Student: The target is a regulatory LuxR family protein from bacteria. Its sequence is: MRTIPRGPQAATRAHPAGLTSRQADVLDLLAEGLTNAEIAERLVVSVRTVDHHVSTILGNLGVPSRRHASRLARTLASA
The starting binder, a small protein of three-letter-named residues numbered along its chain, is: MSETEKLAELFADIFLEILKKNPNLSPKEFERVFAKEALSKLKDEKDKRIARKMAKYGAENRKELYKIKNPKKLFELFKEFIEDVQ

The predicted pose of the binder on its target:
Amino acid sequence: MRTIPRGPQAATRAHPAGLTSRQADVLDLLAEGLTNAEIAERLVVSVRTVDHHVSTILGNLGVPSRRHASRLARTLASA
Amino acid sequence: MSETEKLAELFADIFLEILKKNPNLSPKEFERVFAKEALSKLKDEKDKRIARKMAKYGAENRKELYKIKNPKKLFELFKEFIEDVQ
Repeated sequence: MRTIPRGPQAATRAHPAGLTSRQADVLDLLAEGLTNAEIAERLVVSVRTVDHHVSTILGNLGVPSRRHASRLARTLASA
Repeated sequence: MSETEKLAELFADIFLEILKKNPNLSPKEFERVFAKEALSKLKDEKDKRIARKMAKYGAENRKELYKIKNPKKLFELFKEFIEDVQ
């Protein structure tokens, strides 16, 4: 896709845990504070699909909760 | 200082010490070294289980976490992690 550079951890970065592009999108929306229903609306998928992405993201990052994944993503964005 | 805060401080110290000495560790090497260091300093089996989970979290996110320049932010992330896994 378009390659306009972004911040230090921007578009060229793939998380080692194997997140798909869609899962990275979901993580970004979690960091914005959206609920799973809001994410489902934004991405035009079912809430069940978002639930699966969130569960996979938590497992891949070794984080214990949605709350922590969101806090981690926000903290890294401001670092 | 609460038990959780003491544990968060210990984990942050170990995390930073490992990466300062060996910044190029693989995720598996980091996880192994972190767990060994933390387990050697802990007695409570609950704390040891938390330490193993922290080792995986630290390994998977080590590069991103190491970029955090504010030590207080790192401590708060680890404190929240501990709160969420116990």
The structures and the effects on binding here are all computed, and no experiment has checked them. Trial 1 puts asparagine in place of Leu77. What did the leucine touch?

Tutor: Leu77 sits on the binder's helix 4 and packs against the target's His68, Arg71, Leu72 and Thr75. The replacement is predicted to impair binding severely, so the starting design remains the current lead. The model no longer settles on a clear placement for Asn77. A likely reason is polarity: an amide is a poor substitute for a greasy side chain against Leu72.

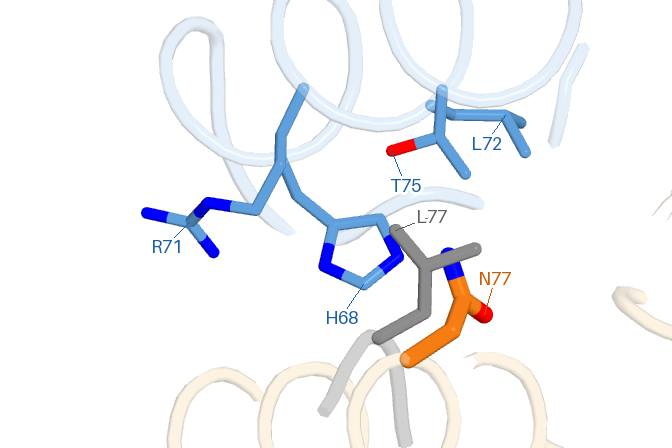
Asparagine in place of the binder's Leu77, with the old side chain gray, the new one orange and the target's His68, Arg71, Leu72 and Thr75 blue. Dashes in these pictures mark polar contacts in a single prediction; the text goes by what most predictions agree on, which may be fewer bonds.

Student: Trial 2 makes two replacements together: isoleucine in place of Leu39 and aspartate in place of Glu80. What were those residues doing?

Tutor: Leu39, on helix 2, has no lasting contact with the target. Glu80, on helix 4, forms salt bridges with the target's Arg67 and Arg71, hydrogen-bonds to His68 and packs on all three. The pair is predicted to improve binding and becomes the current lead. Asp80 keeps the salt bridges and the hydrogen bond but packs only on His68 and Arg71, while Leu77 loses its touch on His68. These contacts don't explain the gain, and the trial can't say which replacement earned it.

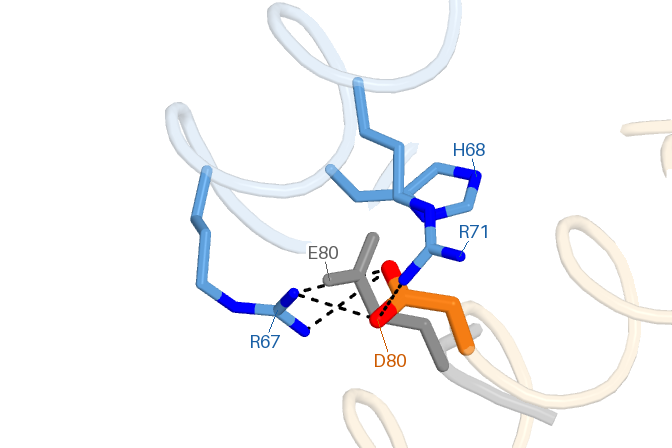
Aspartate in place of the binder's Glu80, near the target's Arg67, His68 and Arg71.

Student: Trial 3 returns to asparagine in place of Leu77, now in the new lead. There the leucine touches the target's Arg71, Leu72 and Thr75. Does the changed background matter?

Tutor: Apparently not. Binding is again predicted to be much weaker, and the lead stands. Asn77 has no reliable placement here either, which fits the same inference: this spot wants a nonpolar side chain.

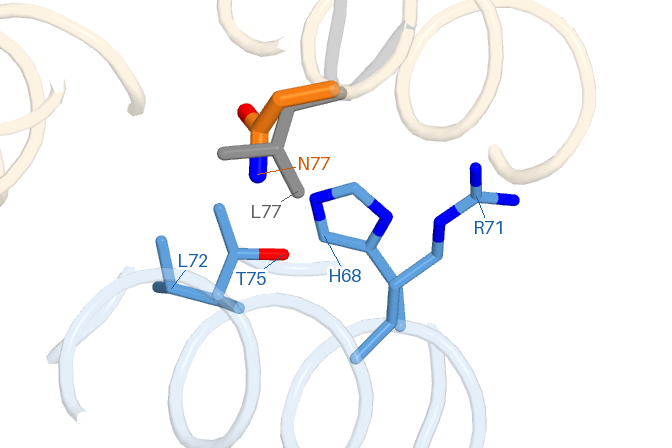
Asparagine in place of the binder's Leu77, laid onto the earlier design's pose, with the target's His68, Arg71, Leu72 and Thr75.

Student: Trial 4 puts serine in place of Glu64, on helix 3. What did the glutamate touch?

Tutor: The target's Pro16 and Leu76. Predicted binding is about the same, so the lead is unchanged. Ser64 hydrogen-bonds to the backbone of the target's His15 and still packs on Leu76, but contact with Pro16 goes. Nearby, the binder's Lys56 and Glu60 lose their contacts with Gly62 and Leu61. The new hydrogen bond may roughly offset what the smaller side chain gives up.

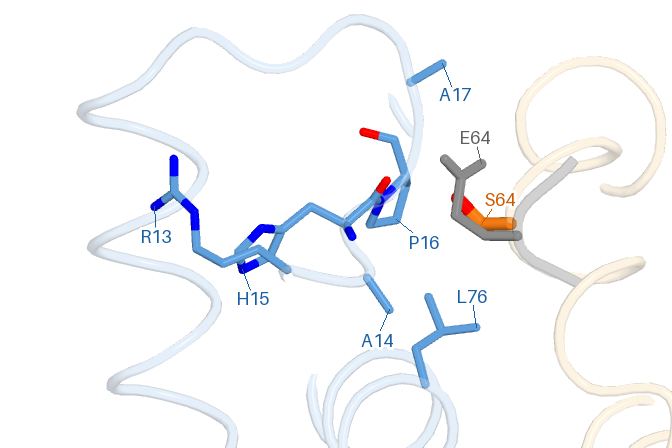
Serine in place of the binder's Glu64, near the target's His15, Pro16 and Leu76.

Student: Trial 5 puts glutamine in place of Glu60, also on helix 3. The glutamate packs on the target's Leu61. What does losing its charge do?

Tutor: The replacement is predicted to improve binding, and it joins the current lead. Gln60 still packs on Leu61, and adds packing on the target's Asn60 and a hydrogen bond to that residue's backbone. Lys56 loses its contact with Gly62. Perhaps a neutral, polar side chain simply suits this uncharged patch better than an acid.

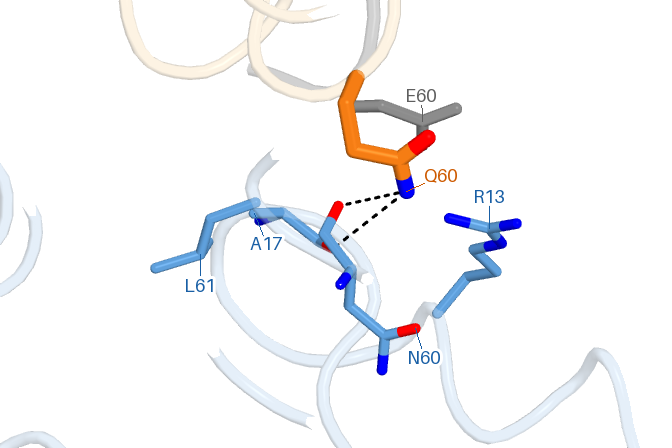
Glutamine in place of the binder's Glu60, near the target's Asn60 and Leu61.

Student: Trial 6 puts phenylalanine in place of Ala12, on helix 1. Does the alanine meet the target at all?

Tutor: Not steadily, and neither does Phe12. Even so, binding is predicted to be far worse, and the lead stays. The only change in contacts is a gain, Lys56 touching the target's Gly62, so the contacts don't explain the drop. One possibility is that so large a side chain disturbs the binder's own packing.

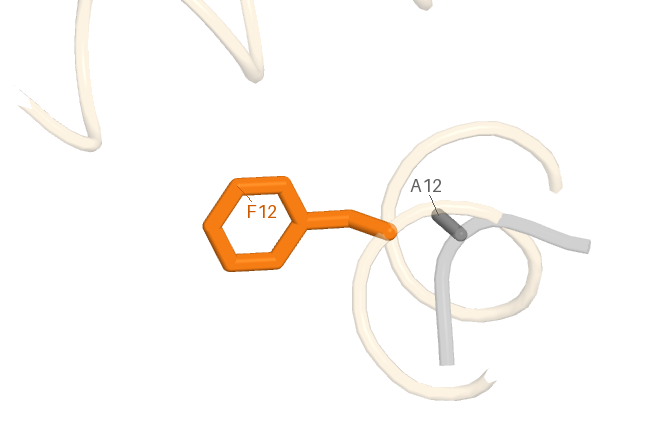
Phenylalanine in place of the binder's Ala12, with no target residue close enough to be drawn.

Student: Trial 7 puts lysine in place of Asp84, on helix 4. What is the aspartate's role?

Tutor: It packs on the target's Pro64, hydrogen-bonds to Ser65 and forms a salt bridge with Arg67. The lysine is predicted to impair binding badly and is not kept. No dependable placement emerges for Lys84. Charge offers a likely reason: the replacement sets a positive side chain against Arg67, where a negative one had paired with it.

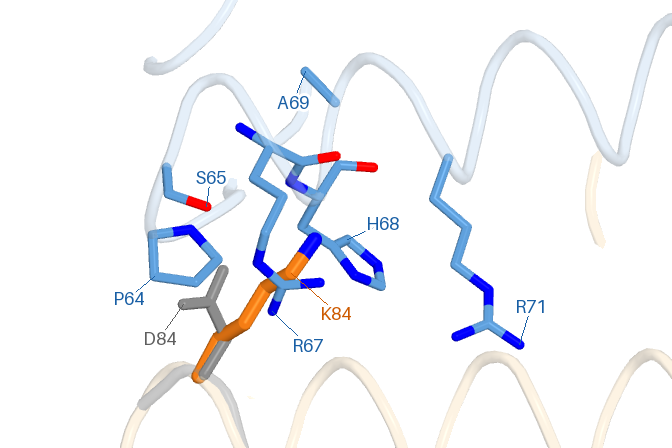
Lysine in place of the binder's Asp84, laid onto the earlier design's pose, near the target's Pro64, Ser65 and Arg67.

Student: Trial 8 puts threonine in place of Ile14, on helix 1. Is this another residue without a steady target contact?

Tutor: Yes, and Thr14 has none either. The model expects essentially no change in binding, so the lead stays as it was. With no contact made or lost, that is unsurprising.

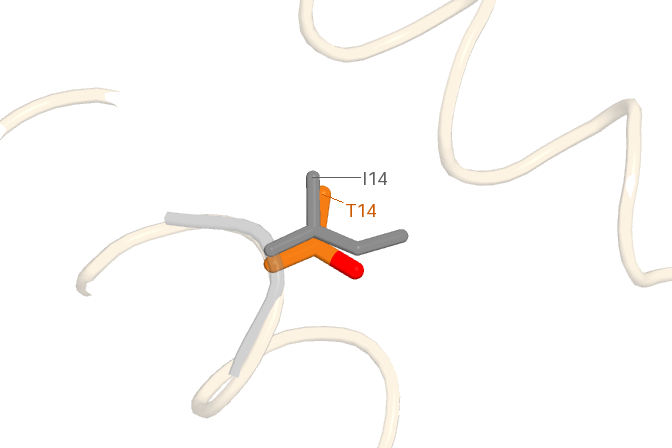
Threonine in place of the binder's Ile14, with no target residue close enough to be drawn.

Student: Trial 9 puts histidine in place of Asp80. The aspartate has salt bridges to the target's Arg67 and Arg71, and a hydrogen bond to His68. Can histidine cover for that?

Tutor: It seems so: predicted binding is level with the lead, which is retained. His80 hydrogen-bonds to Arg67 and His68 and packs on both, and on Arg71. Those contacts may make up for the lost salt bridges.

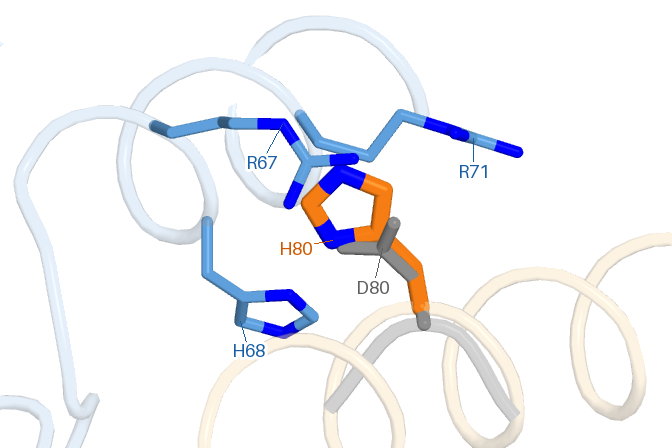
Histidine in place of the binder's Asp80, near the target's Arg67, His68 and Arg71.

Student: Trial 10 combines aspartate in place of Glu64 with arginine in place of Leu77. The glutamate touches the target's Pro16 and Leu76, and the leucine touches His68, Arg71, Leu72 and Thr75. What happens?

Tutor: Together they are predicted to weaken binding greatly, and the lead holds. Neither new side chain is placed with confidence. Arginine brings a positive charge close to the target's Arg71, a plausible source of trouble, but the trial can't separate the two replacements.

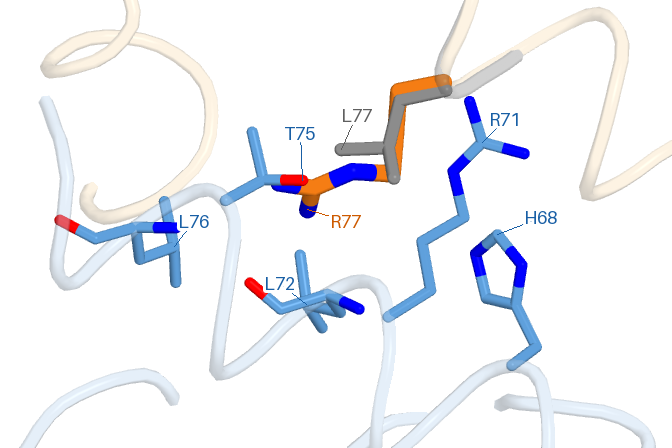
Arginine in place of the binder's Leu77, laid onto the earlier design's pose, near the target's His68, Arg71, Leu72 and Thr75.

Student: Trial 11 also has two: tyrosine in place of Phe81 and phenylalanine in place of Asp84, both on helix 4. Phe81 packs on the target's Pro64 and His68, and Asp84 holds Pro64, Ser65 and Arg67. Does more aromatic surface help?

Tutor: Not by this prediction: binding comes out much poorer, and the lead is unchanged. Tyr81 keeps Pro64 but loses His68. Phe84 packs on Pro64, Ser65 and Arg67, yet an uncharged ring can't form the salt bridge to Arg67. That loss may matter, though the two effects remain tangled.

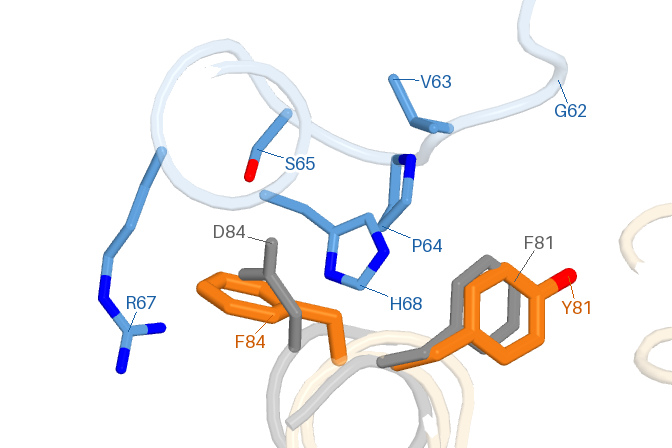
Tyrosine in place of Phe81 and phenylalanine in place of Asp84 on the binder, near the target's Pro64, Ser65, Arg67 and His68.

Student: Trial 12 goes back to Asp80, with its salt bridges to Arg67 and Arg71 and its bond to His68, and puts asparagine there. It's close in size but uncharged. Is that enough?

Tutor: No, binding is predicted to be impaired, though less drastically than in the previous trial. The lead stays. Asn80 only packs on Arg71, while the binder's Asp84 gains a salt bridge to that arginine. Since histidine held its own here, missing charge alone is not a full account. Asparagine also fails to engage Arg67 and His68, as histidine did.

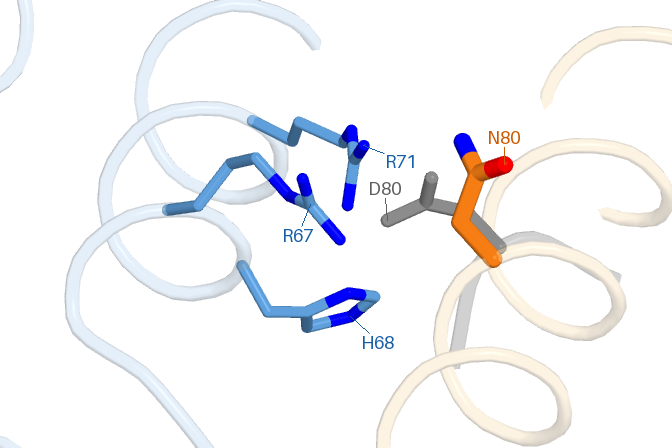
Asparagine in place of the binder's Asp80, near the target's Arg67, His68 and Arg71.

Student: Trial 13 puts isoleucine in place of Leu77, which packs on the target's His68, Arg71, Leu72 and Thr75. Both are greasy and equal in size. Are they interchangeable?

Tutor: The model says not: it predicts a large loss of binding, and the lead remains. Ile77 still packs on Arg71, Leu72 and Thr75 but misses His68, and the binder's Phe81 loses His68 too. Side-chain shape may therefore matter as well as greasiness, although these modest losses hardly account for so big a drop.

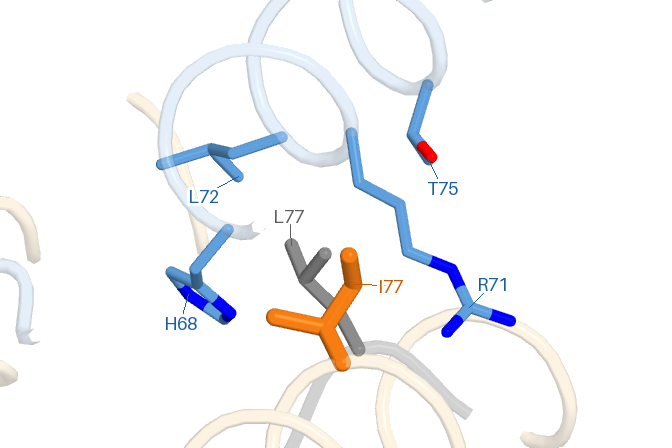
Isoleucine in place of the binder's Leu77, near the target's His68, Arg71, Leu72 and Thr75.

Student: Trial 14 pairs tyrosine in place of Gln60 with asparagine in place of Leu77. The glutamine packs on the target's Asn60 and Leu61 and bonds to the backbone of Asn60; the leucine has the contacts we just discussed. What does the pair do?

Tutor: It is predicted to impair binding severely, leaving the lead in place. Neither new side chain has a trustworthy position. Asparagine at 77 did comparable harm alone, so this says little about tyrosine at 60.

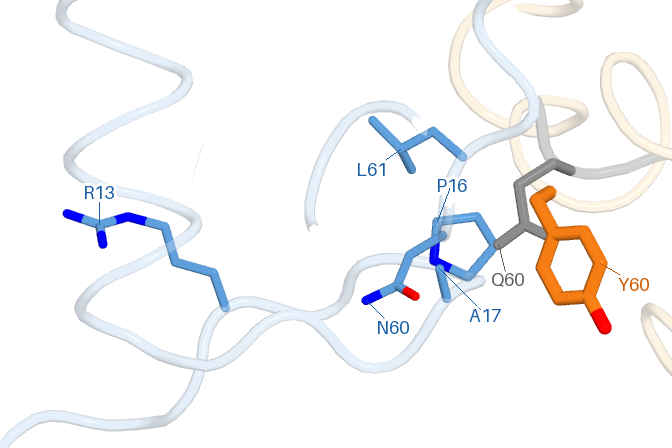
Tyrosine in place of the binder's Gln60, near the target's Asn60 and Leu61.

Student: Trial 15 puts leucine in place of Ile68, on helix 3. The isoleucine packs on the target's Leu76. Does another swap of greasy side chains matter?

Tutor: Yes, binding is predicted to improve, and the replacement enters the current lead. Leu68 packs on Thr75 as well as Leu76, and the binder's Tyr57 now also touches Gly62. The broader nonpolar contact probably helps.

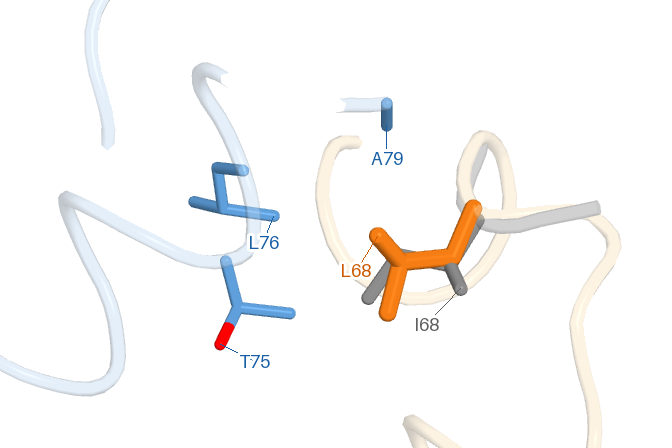
Leucine in place of the binder's Ile68, near the target's Thr75 and Leu76.

Student: Trial 16 puts glycine in place of Tyr57, on helix 3, and glutamate in place of Asp84. Tyr57 packs on the target's Gly62, Val63 and His68 and hydrogen-bonds to His68; Asp84 has its contacts with Pro64, Ser65 and Arg67. What follows?

Tutor: A steep predicted loss of binding, so the lead is kept. The model gives no secure placement for either residue. Glycine has no side chain to replace tyrosine's contacts, which may contribute, but glutamate's share is unknown.

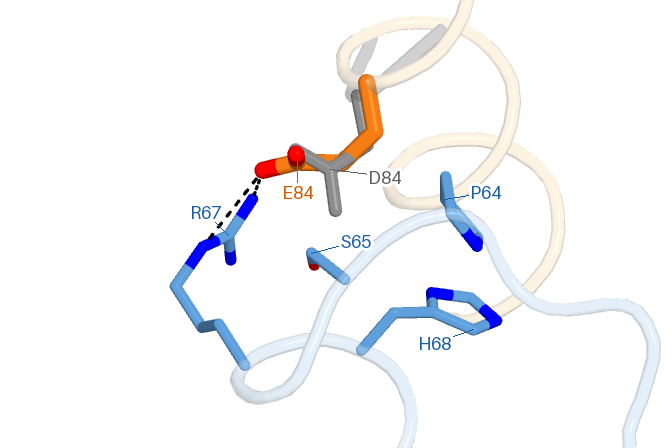
Glutamate in place of the binder's Asp84, near the target's Pro64, Ser65, Arg67 and His68.

Student: So which design finishes best?

Tutor: The lead from trial 15, carrying Ile39, Gln60, Leu68 and Asp80. It is predicted to bind far better than the starting design. Its sequence is: MSETEKLAELFADIFLEILKKNPNLSPKEFERVFAKEAISKLKDEKDKRIARKMAKYGAQNRKELYKLKNPKKLFELFKDFIEDVQ

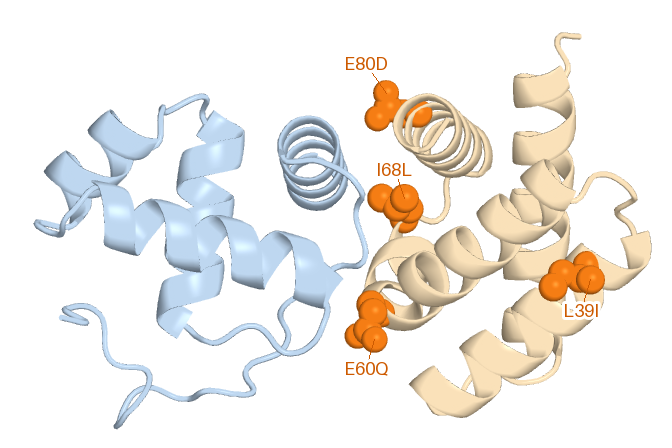
The whole final complex, with the target pale blue, the binder pale orange and the side chains that differ from the start shown as orange spheres.

Student: What does this target want from a binder?

Tutor: The predictions favor two helices, 3 and 4, carrying the interface. Position 77 needs leucine against the target's Arg71, Leu72 and Thr75; asparagine and isoleucine each cost a great deal. At 68, leucine is favored over isoleucine beside Thr75 and Leu76.

Facing Arg67 and Arg71, acids fit well. Keep aspartate at 84 and avoid lysine; phenylalanine and glutamate there were tried only alongside other replacements. At 80, aspartate or histidine serves, while asparagine does worse.

At 60, near Leu61, neutral glutamine is favored over glutamate. Position 64 tolerates glutamate or serine. Tyr57 and Phe81 both meet His68 and look worth keeping, but neither was tested alone.

Away from the interface, position 14 accepts threonine, but phenylalanine at 12 is best avoided: a residue can matter without touching the target.